# Side-chain replacements in a minibinder against a SnoaL-like domain-containing protein

The target was a SnoaL-like domain-containing protein.

Target sequence: MTTAQSPLTAHGQDVAVFVQHWYDILSSHEPVEDLLPYVIDDGLEMAFPERTLRGHADFREWYAAVGESFGPQSHIVEKLRTDEHDGLVDVEVTVVWTAKNLSDGGVSALRIDQTWQLVRDPADGTLRIRTYHVGDLNPA

Starting binder: SIEELLEAFLEERGKRMGYTPEEMKEIKKEFYKIIGKEEVKERLKEAEKEFEENKDDPVEALLVFNRYLVALFTGPEFQEILKKVLN

Predicted structure:
Amino acid sequence: MTTAQSPLTAHGQDVAVFVQHWYDILSSHEPVEDLLPYVIDDGLEMAFPERTLRGHADFREWYAAVGESFGPQSHIVEKLRTDEHDGLVDVEVTVVWTAKNLSDGGVSALRIDQTWQLVRDPADGTLRIRTYHVGDLNPA
Amino acid sequence: SIEELLEAFLEERGKRMGYTPEEMKEIKKEFYKIIGKEEVKERLKEAEKEFEENKDDPVEALLVFNRYLVALFTGPEFQEILKKVLN
């Protein structure tokens, strides 16, 4: 949904757009090459309950495993707080994730709290995930 | 209207999830039955009010809308529709 320009700062809006695009790509399970620009390689830390990913090689493995485990997915951002300081963006997000489990055809629905840290490239303003920590998983 | 926004969300979700035109038609039909219920109408009315209170902050307005989407689409009636479509 698009609304008229508000007094919200450009940085706040572009971080929200980044978060939404990340989840849209995850939901559609687009080729991993569409997600790699969203994460740094060296220094990446993505902490999931089952493993921590470090770098693009780990991310590719994780992403393939997701595609083998789940069919159609949905991610709805329920809460989002961001704070940008010194080229870093702290993100607190609650996402409601639904997915079809390919193993049994059942549907998973979880409310997931996450904390991220993004880095903003000073050369072109590009955002990338440096840390991505999956926190509490609750029934949706 | 909030109904138009909800229909647009359903269309976009259907595209993302790969629903067939027949599935989408069935989902929309059942969706309109759900939003016609009195308790859902009251929640949508509160959603519209809160959305208008935040119209000058597009991120907050989106989050308000998403919160009501979640409440609606995780409810038991719509979950039955999702089970039917996702099988």

Nothing was measured in the lab, so every structure and every effect described here is a computed prediction.

## Helices 1 and 4 against the target

Round 1 combined D57N, P58L and L63M, and was classed as reducing predicted affinity. In the starting binder, Pro58 lay against target Leu8, and Leu63 against target Val77 and Leu80, while Asp57 had no lasting partner. The variant could not be placed reliably, perhaps because two hydrophobic contacts changed at once.

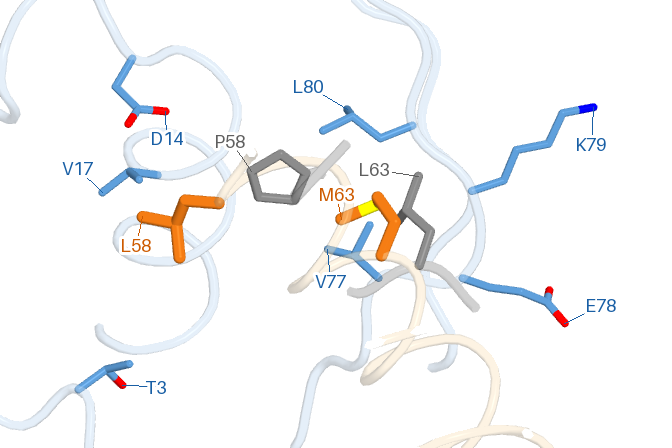
L63M and P58L near target Val17, Val77 and Leu80, with old side chains gray, new ones orange and target residues blue. The close-ups each come from a single predicted structure, whose polar contacts are dashed; some don't hold up in repeat predictions, and the text doesn't count them.

In round 2, editing the starting binder by P58D, N66R and N87Q was predicted to make it bind much less strongly. Binder Asn66 had rested on target Ile76 and hydrogen-bonded to the backbone of target Val77. Arginine may be too long for that job, and aspartate put a charge where proline had met target Leu8. Binder Asn87 had no regular contact, and no convincing complex emerged.

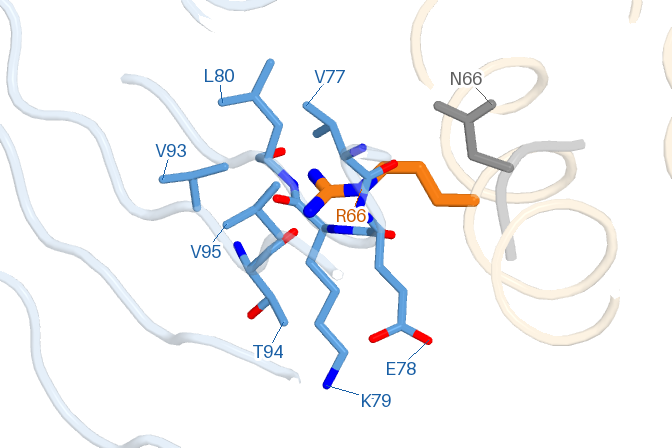
N66R overlaid on the earlier pose, beside target Val77, Glu78 and Lys79.

Following F9M, D57P and L63M in round 3, modelled binding was far weaker. Binder Phe9 had covered target Ile76, next to the patch held by binder Leu63. Two flexible methionines may have fitted this strand less well, and proline may have strained the loop, but the variant's position was too uncertain to tell.

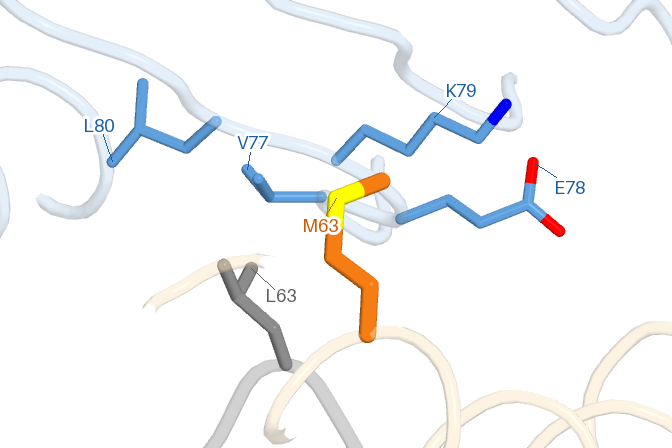
L63M overlaid on the earlier pose, near target Val77 and Leu80.

Round 4, R16F with L63D, was classed as sharply reducing predicted affinity. Phenylalanine could not reproduce the salt bridge from binder Arg16 to target Asp24, and aspartate would bring a carboxylate against the nonpolar target Val77 and Leu80. Either could explain the lack of a dependable pose. The starting sequence remained the working design.

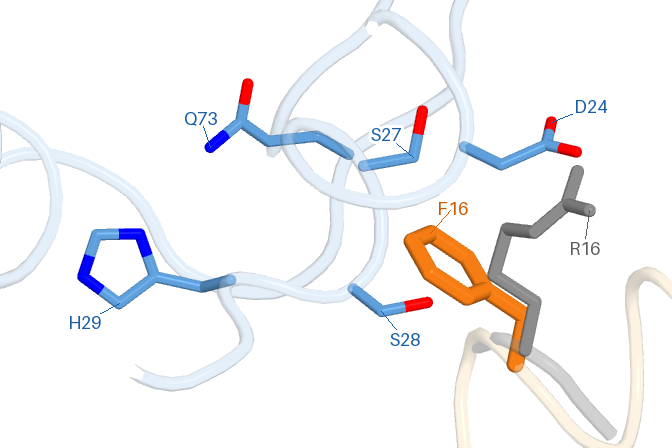
R16F overlaid on the earlier pose, near target Asp24 and Ser27.

With M17F and T74Q, in round 5, the binder was expected to bind much more strongly. Binder Met17 had reached target Pro72 and Gln73; Phe17 kept both and extended to target Ser74 and Thr98. Binder Gln74 lay against target Ala140, as threonine had, while binder Arg16 traded its packing against target Ser27 for a hydrogen bond to that residue's backbone. A broad, rigid ring plausibly covered these strands better than methionine, though the two replacements were not tested apart. Both entered the working design.

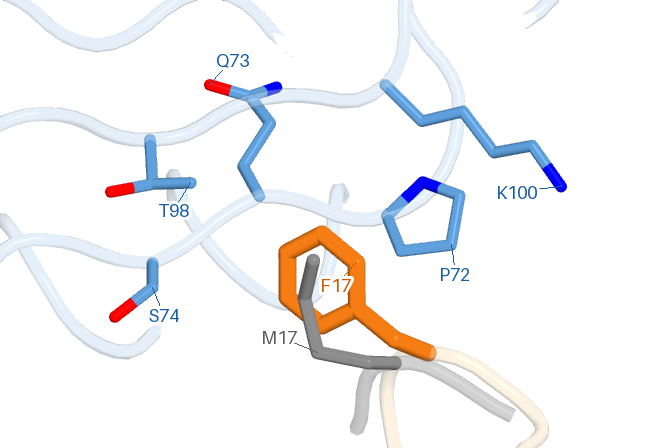
M17F among target Pro72, Gln73, Ser74 and Thr98, with the old binder overlaid on the new pose.

## The surface around target Ser27, Thr98 and Ala140

Following P21G, K37P and Q74S in round 6, predicted binding was far weaker. The short binder Ser74 only grazed target Val96 and Ala140. The binder shifted, its Arg16 losing the bond to target Ser27 and its Leu63 leaving target Val77. Binder positions 21 and 37 had no steady contacts before or after, but exchanging prolines can alter a backbone, so serine need not have been responsible.

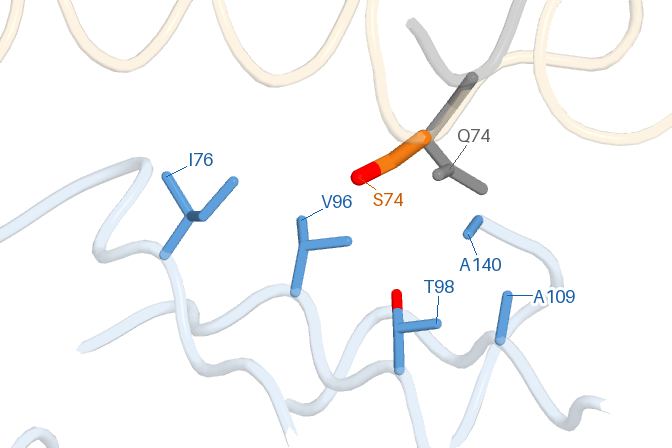
Q74S beside target Val96, Thr98 and Ala140.

Round 7 brought R13T, R16L and F17L, classed as strongly affinity-reducing in the prediction. Binder Arg13 had merely brushed target Thr98, but binder Arg16 had hydrogen-bonded to target Ser27 and Ser28. A leucine side chain cannot make those bonds, and at position 17 it offers less surface than the ring. No trustworthy pose was found.

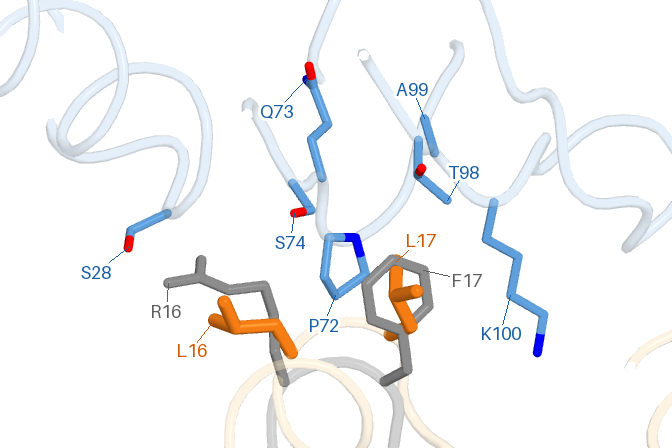
F17L and R16L near target Ser28, Pro72 and Thr98.

In round 8, editing by R13Y, F17M and L72Y was predicted to weaken binding greatly. Binder Leu72 had no stable partner and Arg13 only a marginal one, which made the loss of the Phe17 ring the natural suspect. With the complex poorly defined, the two bulky tyrosines could not be excluded.

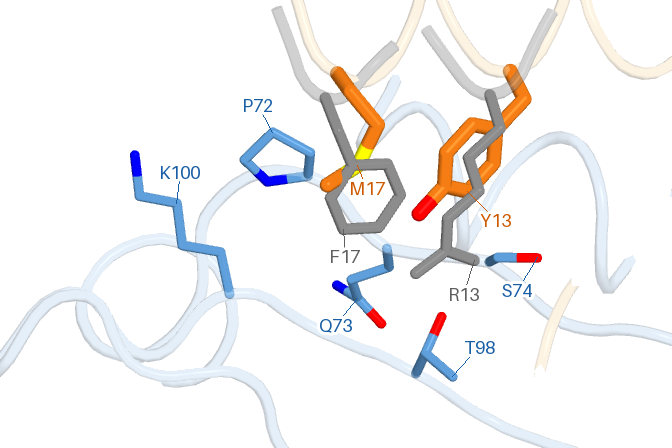
F17M and R13Y near target Pro72, Ser74 and Thr98.

Following R13L and V40S in round 9, computed binding was much weaker. Neither new side chain engaged the target, yet binder Arg16 lost its bond to target Ser27, and binder Phe17 came away from target Thr98. The effect was probably indirect, perhaps through the way the binder's helices sat together.

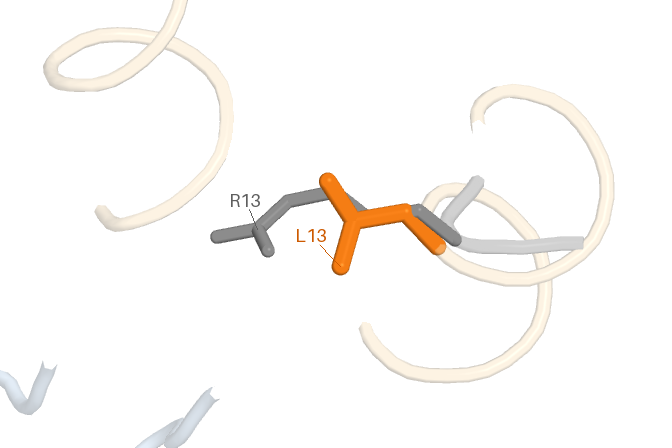
R13L with the old binder overlaid on the new pose and no target residue near enough to draw.

Round 10, with R16S, D57S and L62S, was classed as a large loss of predicted affinity. Binder Ser16 just skimmed target Pro72, apparently too short to reach arginine's hydrogen-bond partners. Binder Ser62 gave up leucine's faint contact with target Gln20, and position 57 stayed unengaged. A new hydrogen bond from binder Gln74 to target Thr98 did not compensate.

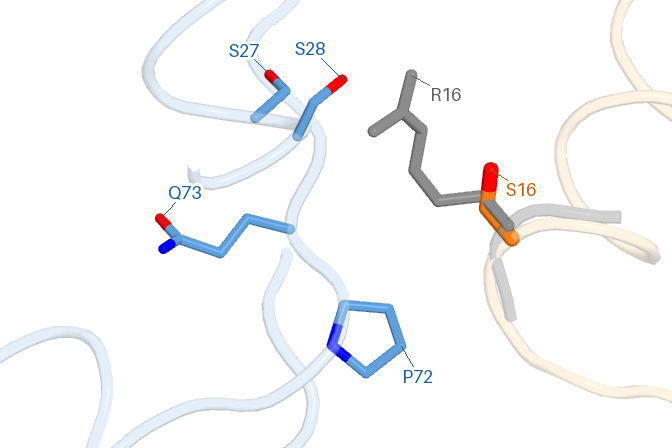
R16S near target Ser27, Ser28 and Pro72.

With R43L and D56N, in round 11, the binder was expected to bind far less strongly. Neither position held the target before or after. Even so, binder Arg16 lost its bond to target Ser27, and binder Leu63 its contact with target Val77. The contacts do not explain how these replacements had that effect.

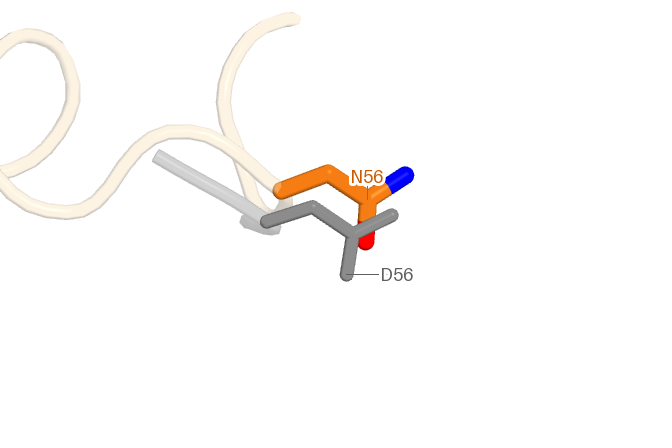
D56N, with no target residue close enough to show.

Following R16N and Q74Y in round 12, modelled binding fell steeply. Asparagine is polar but lacks the reach that took binder Arg16 to target Ser27 and Ser28, and tyrosine may have crowded target Ala140. Both readings are tentative, since the variant had no reliable placement.

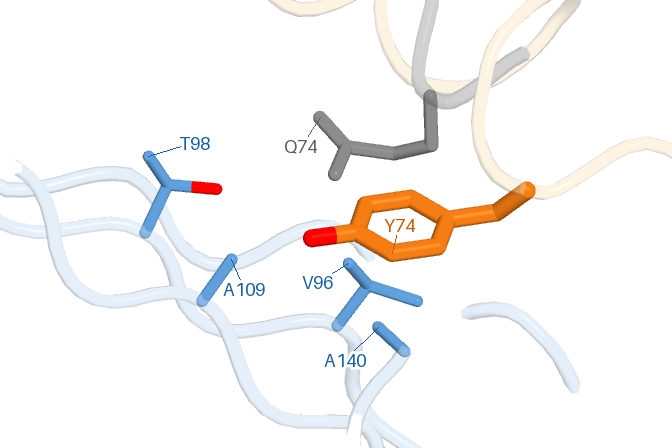
Q74Y near target Val96, Ala109 and Ala140.

## The strands carrying target Pro72, Ile76 and Val96

Round 13 paired F17L with N66W and was classed as greatly reducing predicted affinity. Leucine shrank the side chain spanning target Pro72 and Thr98, while tryptophan probably did not fit where binder Asn66 had approached the backbone of target Val77. The prediction settled on no clear complex.

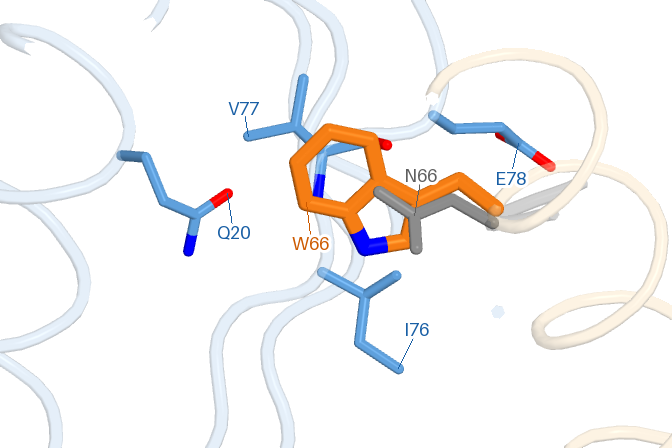
N66W overlaid on the earlier pose, beside target Gln20, Ile76 and Val77.

In round 14, editing by F17S, N54V and Q74F was predicted to leave the binder binding much less strongly. Serine removed most of the packing surface at binder position 17, and a ring at position 74, near target Ala140, evidently did not make up for it. Binder Asn54 had made no lasting contact, and the new pose was uncertain.

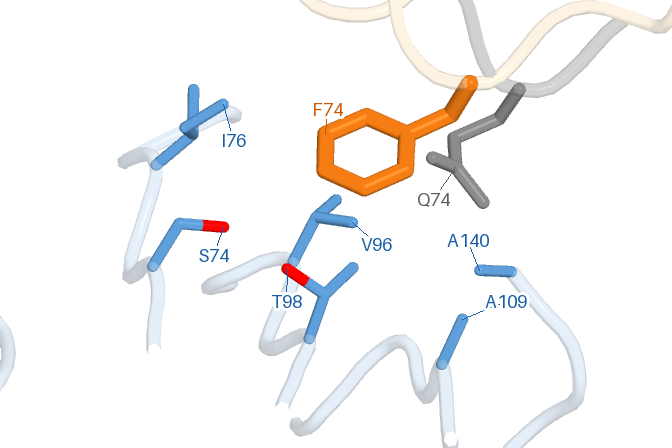
Q74F near target Val96, Thr98 and Ala140.

Following F9H, R43L and V70I in round 15, the binder was predicted to bind more strongly. Binder Ile70, one carbon larger than valine, kept target Ile76 and Val96 and also reached target Glu78. Binder His9 only brushed target Ile76, where phenylalanine had packed, and binder Leu43 had no steady contact. Fuller packing at position 70 is the likeliest explanation, though it was not isolated. R43L had also appeared in round 11, so it was tolerable in at least some company. All three replacements joined the working design.

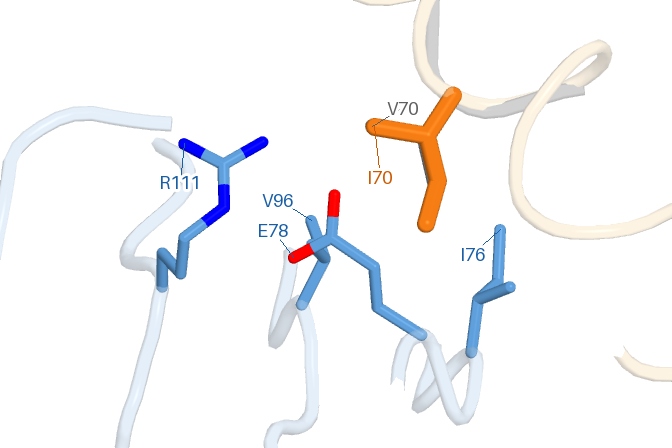
V70I beside target Ile76, Glu78 and Val96.

Round 16, F17Y with L63K, was classed as a severe loss of predicted affinity. By now binder Phe17 touched target Ala99 and Val107 as well as its earlier partners, possibly leaving little room for a hydroxyl. Lysine at binder position 63, like aspartate before it, would set a charge against target Val77 and Leu80. The variant could not be positioned with confidence.

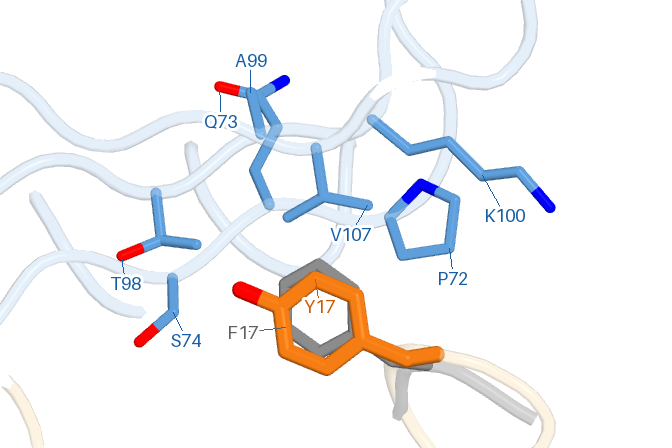
F17Y overlaid on the earlier pose, among target Pro72, Thr98, Ala99 and Val107.

With R16G and I70M, in round 17, the binder was expected to bind far less strongly. In the working design, Arg16 hydrogen-bonded to the backbones of target Ser27 and Gln73 and leaned on target Ser74. Glycine has no side chain to do this and tends to loosen helices, while methionine may have filled isoleucine's space less snugly. No credible pose remained.

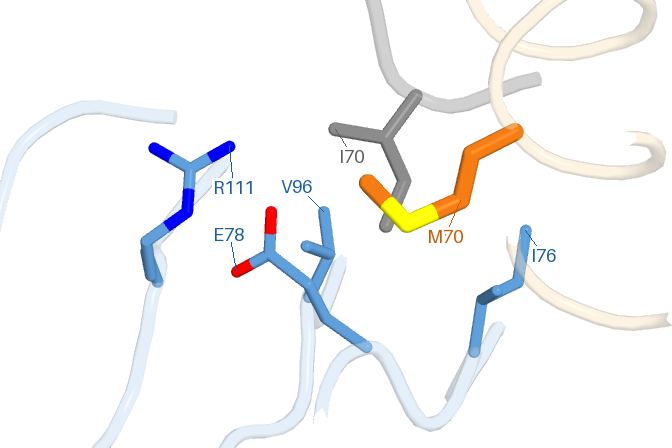
I70M near target Ile76, Glu78 and Val96.

Following F17M and L62V in round 18, computed binding was much weaker. Binder Leu62 had only grazed target Gln20, so losing the ring seemed the likelier cause. However, valine is a poorer helix former than leucine, and the complex was too ill-defined to separate the two.

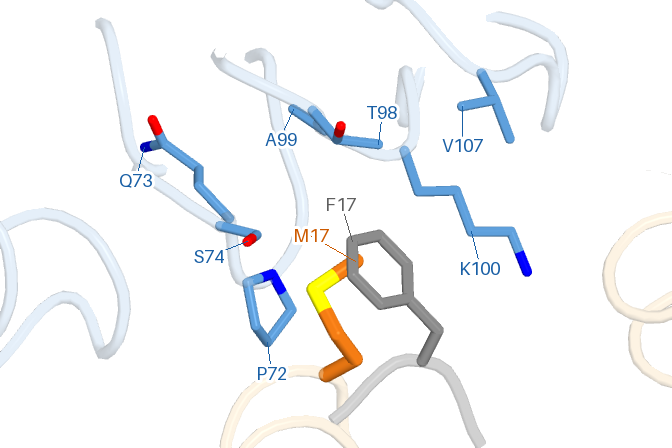
F17M among target Pro72, Thr98, Ala99 and Val107.

Round 19 combined F17M, I70V and Q74T, and was classed as strongly reducing predicted affinity. These replacements restored three starting residues. Binder Met17 held only target Pro72, binder Val70 fell short of target Glu78, and binder Thr74 merely skimmed target Val96 and Thr98, whereas glutamine had packed against target Val96 and Ala140. Binder Val59 picked up target Leu8, but binder Arg16 lost its bond to target Ser27. The working design stayed as it was.

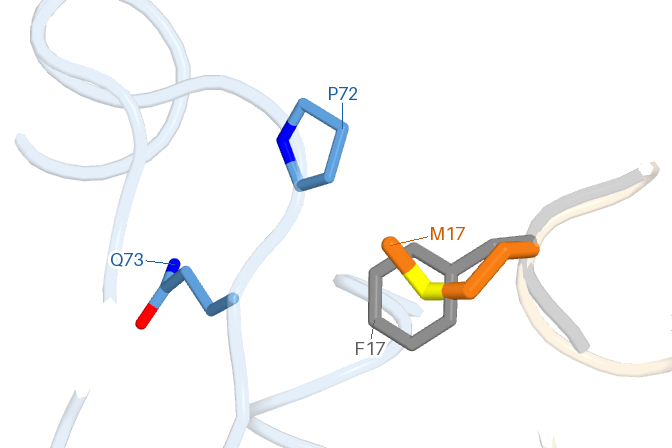
F17M beside target Pro72 and Gln73, with the old binder overlaid on the new pose.

## The whole interface

The best design came from round 15 and carried F9H, M17F, R43L, V70I and T74Q. Its interface was confidently modelled, and its predicted binding was far better than that of the starting binder.

Final binder: SIEELLEAHLEERGKRFGYTPEEMKEIKKEFYKIIGKEEVKELLKEAEKEFEENKDDPVEALLVFNRYLIALFQGPEFQEILKKVLN

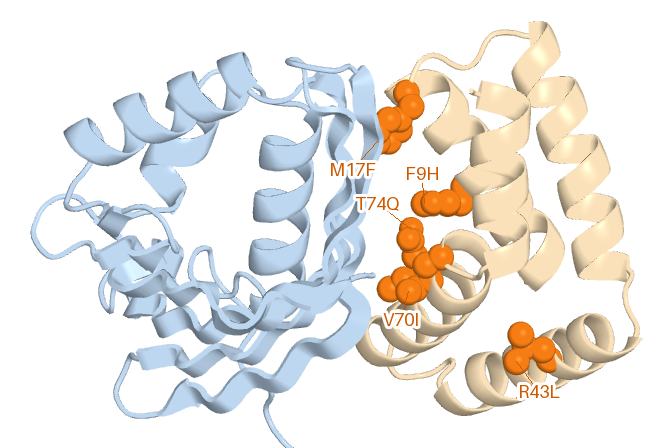
The final complex, with the target pale blue, the binder pale orange and side chains that differ from the start as orange spheres.

The predictions favored a binder that covers the target's strands with two helices. On helix 1, that meant phenylalanine at position 17, spread between target Pro72, Thr98 and Val107, and the long hydrogen-bond donor Arg16, reaching the backbones of target Ser27 and Gln73.

On helix 4, they favored nonpolar side chains: binder Val59 on target Ala16, binder Leu63 on target Val77 and Leu80, and binder Leu69 and Ile70 over target Ile76. Alongside these, the compact binder Asn66 bonded to the backbone of target Val77, and binder Gln74 reached target Val96 and Ala140.

They disfavored variants that replaced binder Arg16 or Phe17, charged position 63, enlarged position 66, or put serine or an aromatic ring at position 74. Replacements away from the interface were not automatically safe either. Because every round changed several residues, each single-position preference remains an inference.